Side-chain changes in a minibinder against a Neisseria YadA-like domain

The target was a YadA-like domain protein from Neisseria, and the sequence used may represent just one domain of it. Its site consisted mainly of beta strands, where glycines and serines lay among methionine, valine, isoleucine and tyrosine side chains, with a few helix and loop residues alongside.

Target sequence: MAGVNNVVGVVSVGQGAAGSDASVETRQIQNVAAGVVSATSTDAINGSQLYHTNQAILNGVNGNLANLGARIGQVEDAANAGTAAAMAMAGLPQAYLPGKSMMAVGGSVYRGESGYAIGYSTISDGGNWIIKGTATGNSRGHYGATAAVGYQW

Starting minibinder, 92 residues: SHHHHHKKVINRTVEITDKNGKKRTYNYAIVLIYEEDEELSEEEKELIAELEELVVELLVAMANGDHDAFVATFLEIIAVMKELLAALAAKQ

This is the structural model for those sequences.
Amino acid sequence: MAGVNNVVGVVSVGQGAAGSDASVETRQIQNVAAGVVSATSTDAINGSQLYHTNQAILNGVNGNLANLGARIGQVEDAANAGTAAAMAMAGLPQAYLPGKSMMAVGGSVYRGESGYAIGYSTISDGGNWIIKGTATGNSRGHYGATAAVGYQW
Amino acid sequence: SHHHHHKKVINRTVEITDKNGKKRTYNYAIVLIYEEDEELSEEEKELIAELEELVVELLVAMANGDHDAFVATFLEIIAVMKELLAALAAKQ
């Protein structure tokens, strides 16, 4: 509870009638020193203290919004780089003849980001089994790998 | 004009004689996927030719069981691919 236990009176600085009279004449209180800002203070607070408090809050909010905006841009770039890497990996051809192997290298560009991949695949002598491994990277320094086995007839 | 993903595929069969004189046939491919429809620049074509040479060098290392050469060549392939992709991205 702020420091004062009860109100024993009022100081009226303006002129007005009792009740809600819109014709109340008012006075400013000028040259007020900065009051103590605390949970227990009963000091008057001057306009410069309110101004500085508002500016501090606004500066904090604006700084946080700028940081969030920069973070959103970084996430978008990372997402596009991930898509580029997936495109490069998905575009790799594979071995297609029985008993043969293929080395494939791929690269992609997507919305200003790039991805690359390398793959190795092999088909069994009977032509029924396919084994493939891939590794991928992107312009944001993210990496991935896959391994797959297929059967065809 | 409409923007489409363009796909350039190079697919080669190469015969390599290993250090023991044994001949092996390899298949390699290079694929590029990009968003522009303009003709490749001379720089880009030279980088693609360099990639092809490096892939053959990688296959030679594999045929010889030369793991140190394989890793070194793999890293060179990544470096040249990054250069090629940067050139392609700058056109978009």

All structures and binding outcomes here were predicted, with no measurements behind them.

In the starting model, the binder's second strand paired with a target strand, with N27, A29, V31 and I33 making backbone hydrogen bonds along target M103, V105, G107 and V109. The binder's first helix covered target M103 and Y120, while its second helix lay across the sheet from target I118 to V109. Each variant was made from, and compared with, the best design so far, called the baseline.

K82->V, in the binder's second helix, left predicted binding essentially unchanged. The lysine had rested against target Y116, and valine did the same, suggesting that this contact needed some hydrocarbon but no positive charge. Elsewhere, binder M62 lost touch with target Y120. The change was not kept.

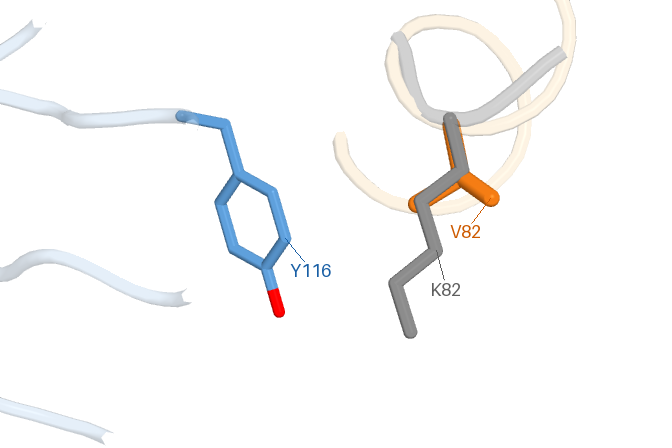
K82->V beside target Y116, with the old side chain in gray, the new one in orange and the target residue in blue. Throughout, dashed lines are the polar contacts of just the one model drawn; some don't hold up in repeat predictions, and the text doesn't count them.

N11->F, in the binder's first strand, was disfavored by the calculation. Asparagine had only grazed target Y96 and M102. Phenylalanine settled against M102, but binder N27 lost its own packing on that methionine. The ring may therefore have displaced an existing contact at the end of the paired strand instead of adding to the interface. N11 was retained.

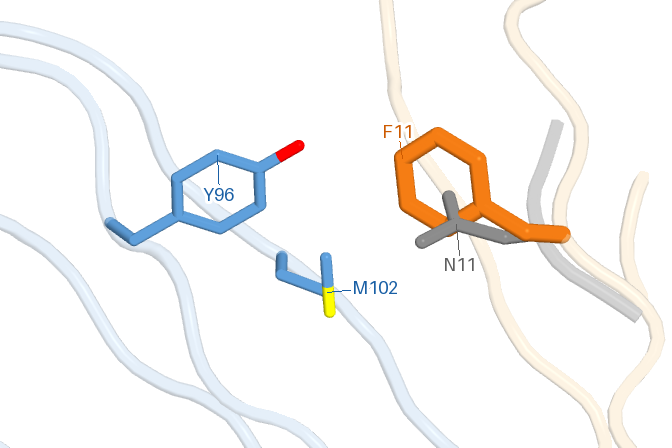
N11->F with target Y96 and M102.

L85->Q, in the second helix, came out far behind in the prediction. Leucine had lain over target G107, S108, V109 and S114, where the absence of a side chain on glycine leaves room for a bulky group from the binder. The variant could not be placed on the target with confidence, so its contacts were unknown. A plausible cost was burying a polar amide where a hydrocarbon had fitted.

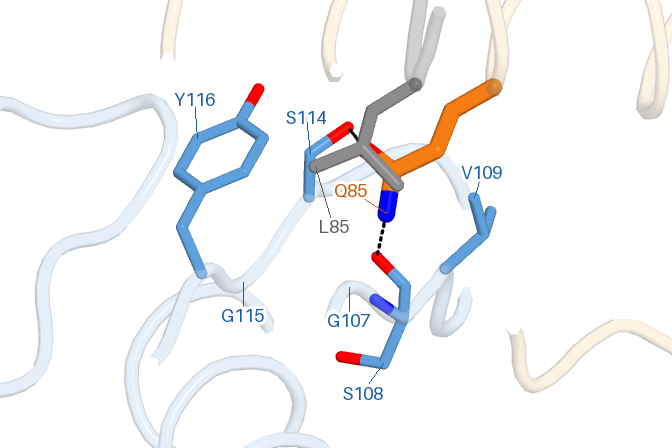
L85->Q with target G107, S108, V109 and S114 to Y116.

With L85->N, predicted binding was also greatly reduced, and no reliable complex emerged. Asparagine branches at the same point as leucine but is smaller and polar. Together with the glutamine result, this suggested that a roughly similar outline could not replace leucine's nonpolar surface over target G107 and its neighbors.

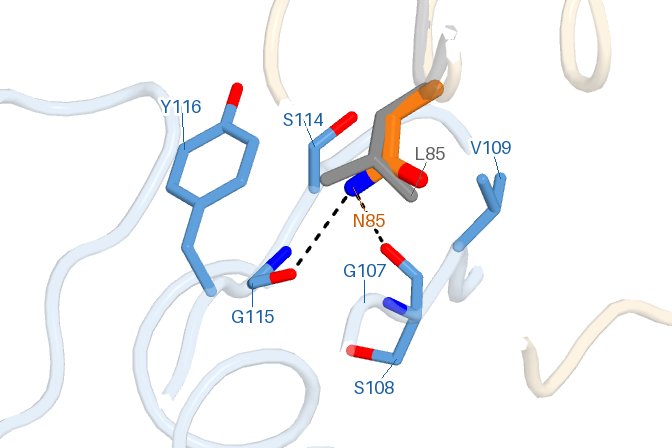
L85->N with target G107 to V109 and S114 to Y116.

L88->F, near the end of the second helix, had a large negative predicted effect. The original leucine made only glancing contact with target V109, and the phenylalanine variant had no dependable bound arrangement. So small a contact did not explain so large a loss. The rigid ring may have crowded the interface or disturbed the helix's packing within the binder.

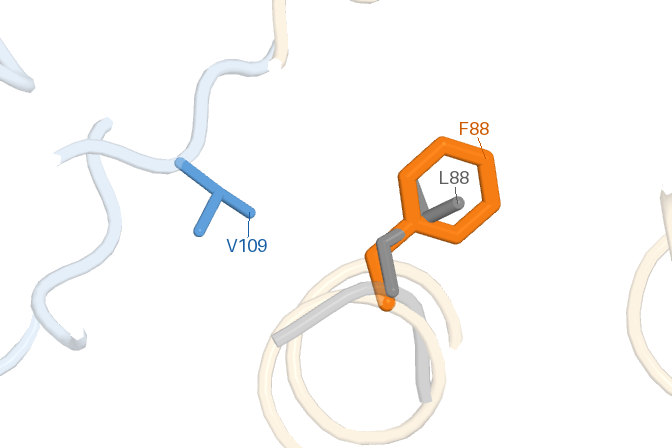
L88->F beside target V109.

L85->A was strongly disfavored by the calculation. Once more, the binder's position on the target was uncertain. Alanine is nonpolar and suits a helix, but its methyl group reaches far less than leucine, so covering the patch around target G107 appeared to take bulk as well as hydrophobicity. The starting design remained the baseline.

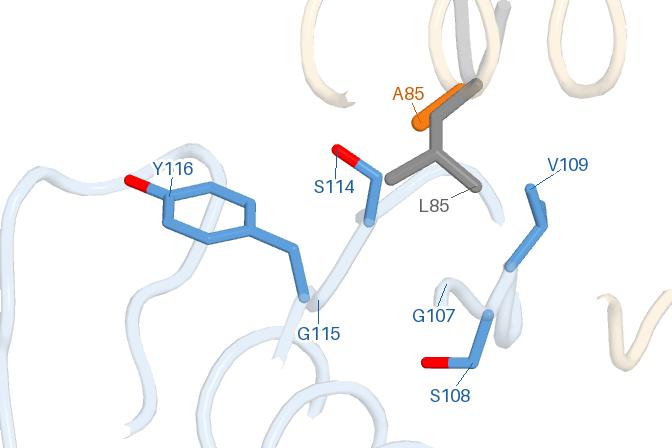
L85->A with target G107, S108, V109, S114, G115 and Y116.

H67->Y, in the second helix, came out ahead in the prediction. Neither histidine nor tyrosine made a persistent contact with the target, so the interface offered no direct explanation. An effect on the binder's own fold or helix placement was possible, though not demonstrated. The change was carried forward into the baseline.

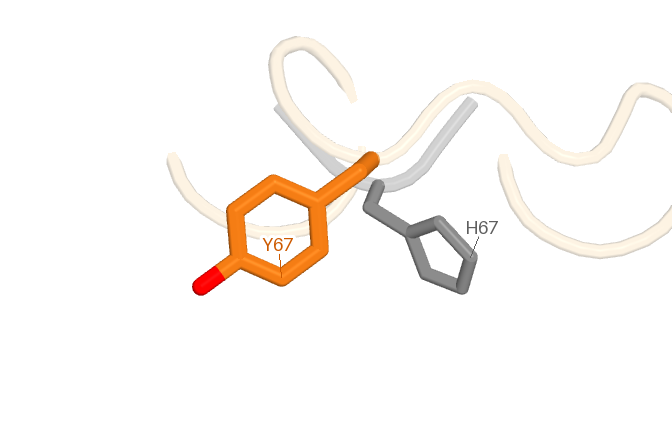
H67->Y, with no target residue near enough to be drawn.

E36->D, in the loop after the second strand, reduced predicted binding. Neither acidic residue engaged the target consistently. Elsewhere, binder Y34 gained a contact with target V109, while binder N27 lost its packing against target M102. Because the charge was preserved, the shorter side chain may have altered the loop's preferred shape and, through it, the seating of the strand. E36 stayed.

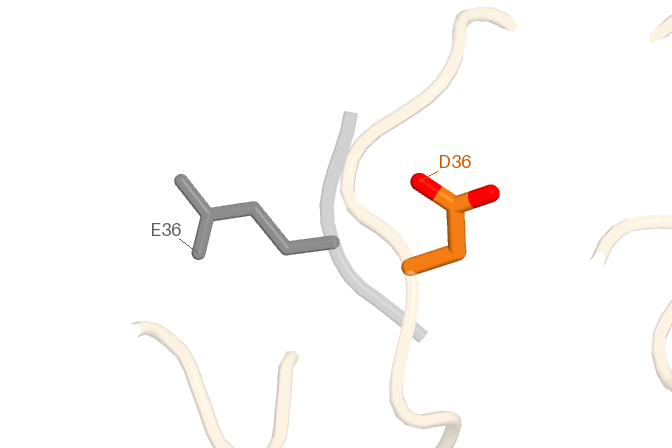
E36->D, with no target residue close enough to show.

For M81->G, in the second helix, the predicted effect was strongly negative. Methionine had stretched over target G106 and G107, covering a part of the sheet that has no side chains of its own. No trustworthy model of the new complex was obtained. Glycine would remove that cover and also tends to destabilize helices, and either effect could have contributed. The change was dropped.

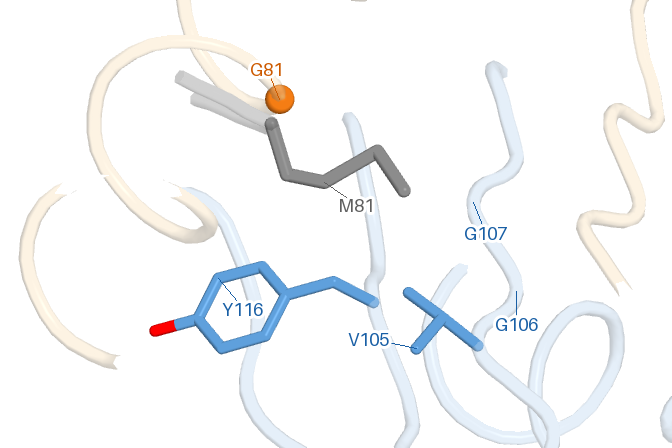
M81->G with target V105, G106, G107 and Y116.

L85->A, now made on the baseline carrying Y67, again came out far behind in the prediction. In this background, leucine had contacted target G107, S108, S114 and Y116, and the alanine variant could not be positioned reliably. Whatever Y67 contributed apparently did not make up for the missing leucine bulk, and L85 was retained.

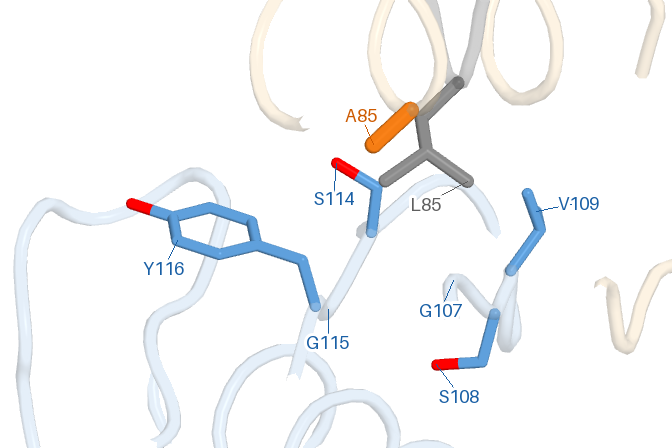
L85->A alongside target G107 to V109 and S114 to Y116.

L58->H, in the first helix, improved predicted binding. Leucine had packed against target M103. Histidine preserved that contact and also reached target Y120, both packing against it and forming a hydrogen bond. Binder V55 gained a contact with target M103, while binder L85 lost the one with target Y116. Histidine offers a flat face for a methionine and ring nitrogens that can pair with a tyrosine hydroxyl, which probably suited this mixed surface. H58 joined Y67 in the baseline.

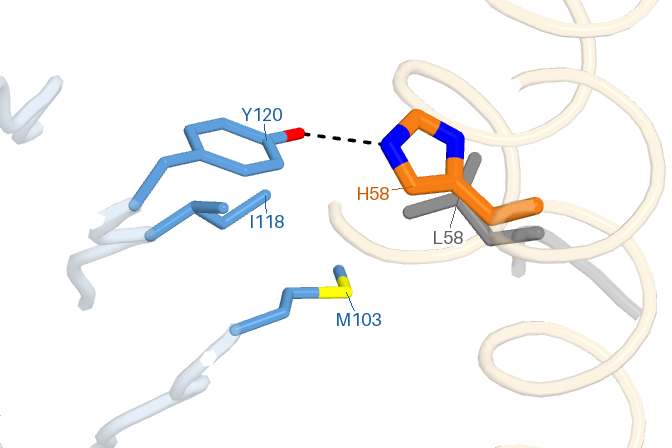
L58->H with target M103, I118 and Y120.

K82->Y came out about level with the new baseline in the prediction. Tyrosine maintained the contact with target Y116, extended to target N138 and hydrogen-bonded to that residue's backbone. Binder L85 also regained target V109. The added contacts brought no clear computed benefit, perhaps because the new hydrogen bond merely replaced one with water. Lysine, valine and tyrosine had all reached Y116 with similar outcomes, and K82 was left in place.

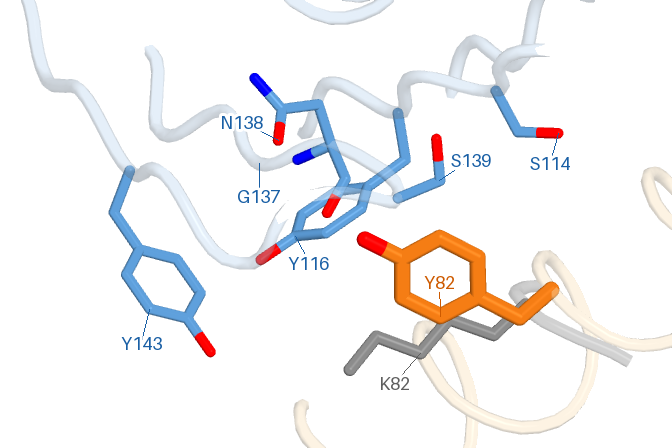
K82->Y with target S114, Y116, G137, N138, S139 and Y143.

V55->I, in the first helix, was neither clearly favored nor disfavored by the calculation. Valine had touched target M103, and the longer isoleucine reached target V105 as well. Binder L85 picked up target Y116, but binder H58 lost its packing against target Y120, and binder M81 lost target G107. These gains and losses may have offset each other. The baseline did not move.

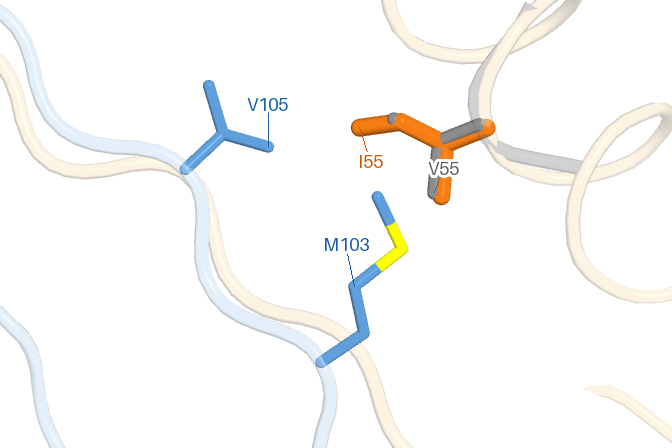
V55->I with target M103 and V105.

After I33->P, in the second strand, predicted binding was about the same. Isoleucine had packed against target M87 and S108 and made backbone hydrogen bonds with target G107 and V109. Proline, which lacks a backbone NH, lay against G107, S108 and V109 without those bonds or the M87 contact. The second helix's contacts shifted too: binder I77 and M81 gained target I118 and Y116, respectively, while binder I78, M81 and L85 lost target I118, G107 and S108, in that order. The remaining strand pairing may have been enough to tolerate a looser end. Proline was not adopted.

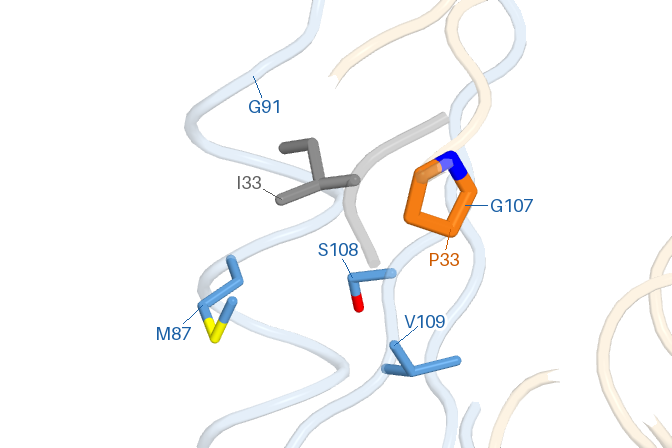
I33->P with target M87, G91, G107, S108 and V109.

I78->V, in the second helix, had a roughly neutral predicted effect. Isoleucine had spanned target Y116 and I118, whereas the shorter valine reached only Y116. The I118 contact seemed dispensable, possibly because binder F74 also covered that residue. I78 was kept.

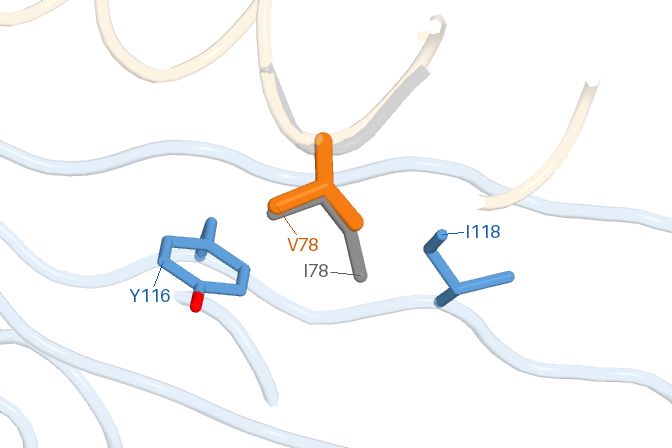
I78->V with target Y116 and I118.

The best design overall was L58->H/H67->Y, which came out far ahead of the starting design in the prediction and had a confidently modelled interface.

Final sequence: SHHHHHKKVINRTVEITDKNGKKRTYNYAIVLIYEEDEELSEEEKELIAELEELVVEHLVAMANGDYDAFVATFLEIIAVMKELLAALAAKQ

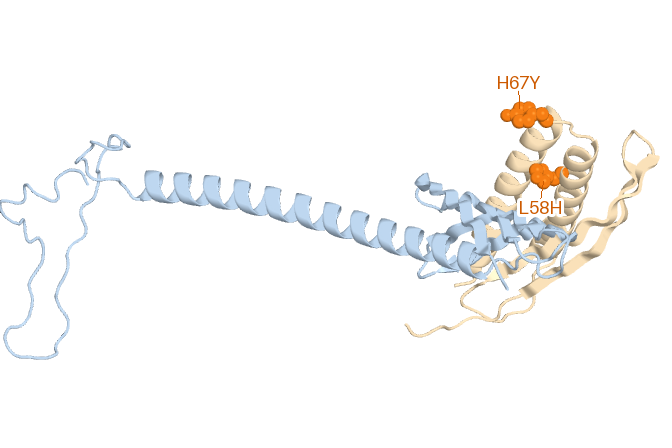
The whole final complex, with the target in pale blue, the binder in pale orange and the side chains from L58->H/H67->Y as orange spheres.

Taken together, the predictions favored a binder that extended the target's sheet and covered its face with helices. In the final model, binder N27, A29, V31 and I33 paired with the target backbone from M103 to V109, and binder E35 hydrogen-bonded to the backbone of target R111. The clearest side-chain preferences were for large nonpolar residues at binder positions 81 and 85, methionine and leucine here, over the open patch around target G106 and G107. Histidine was favored at binder position 58, where it could both pack and hydrogen-bond with target Y120, and tyrosine at position 67, for reasons the contacts did not reveal. Binder Y28, L59, M62, F74, I77 and A89 supplied further packing but were never varied.

Binder positions 33, 55, 78 and 82 tolerated the replacements tried, and extra contacts alone did not ensure better predicted binding. The calculations weighed most heavily against small or polar residues at binder position 85, glycine at 81 and phenylalanine at 88. They also disfavored phenylalanine at 11 and aspartate at 36, both of which coincided with the loss of packing between binder N27 and target M102.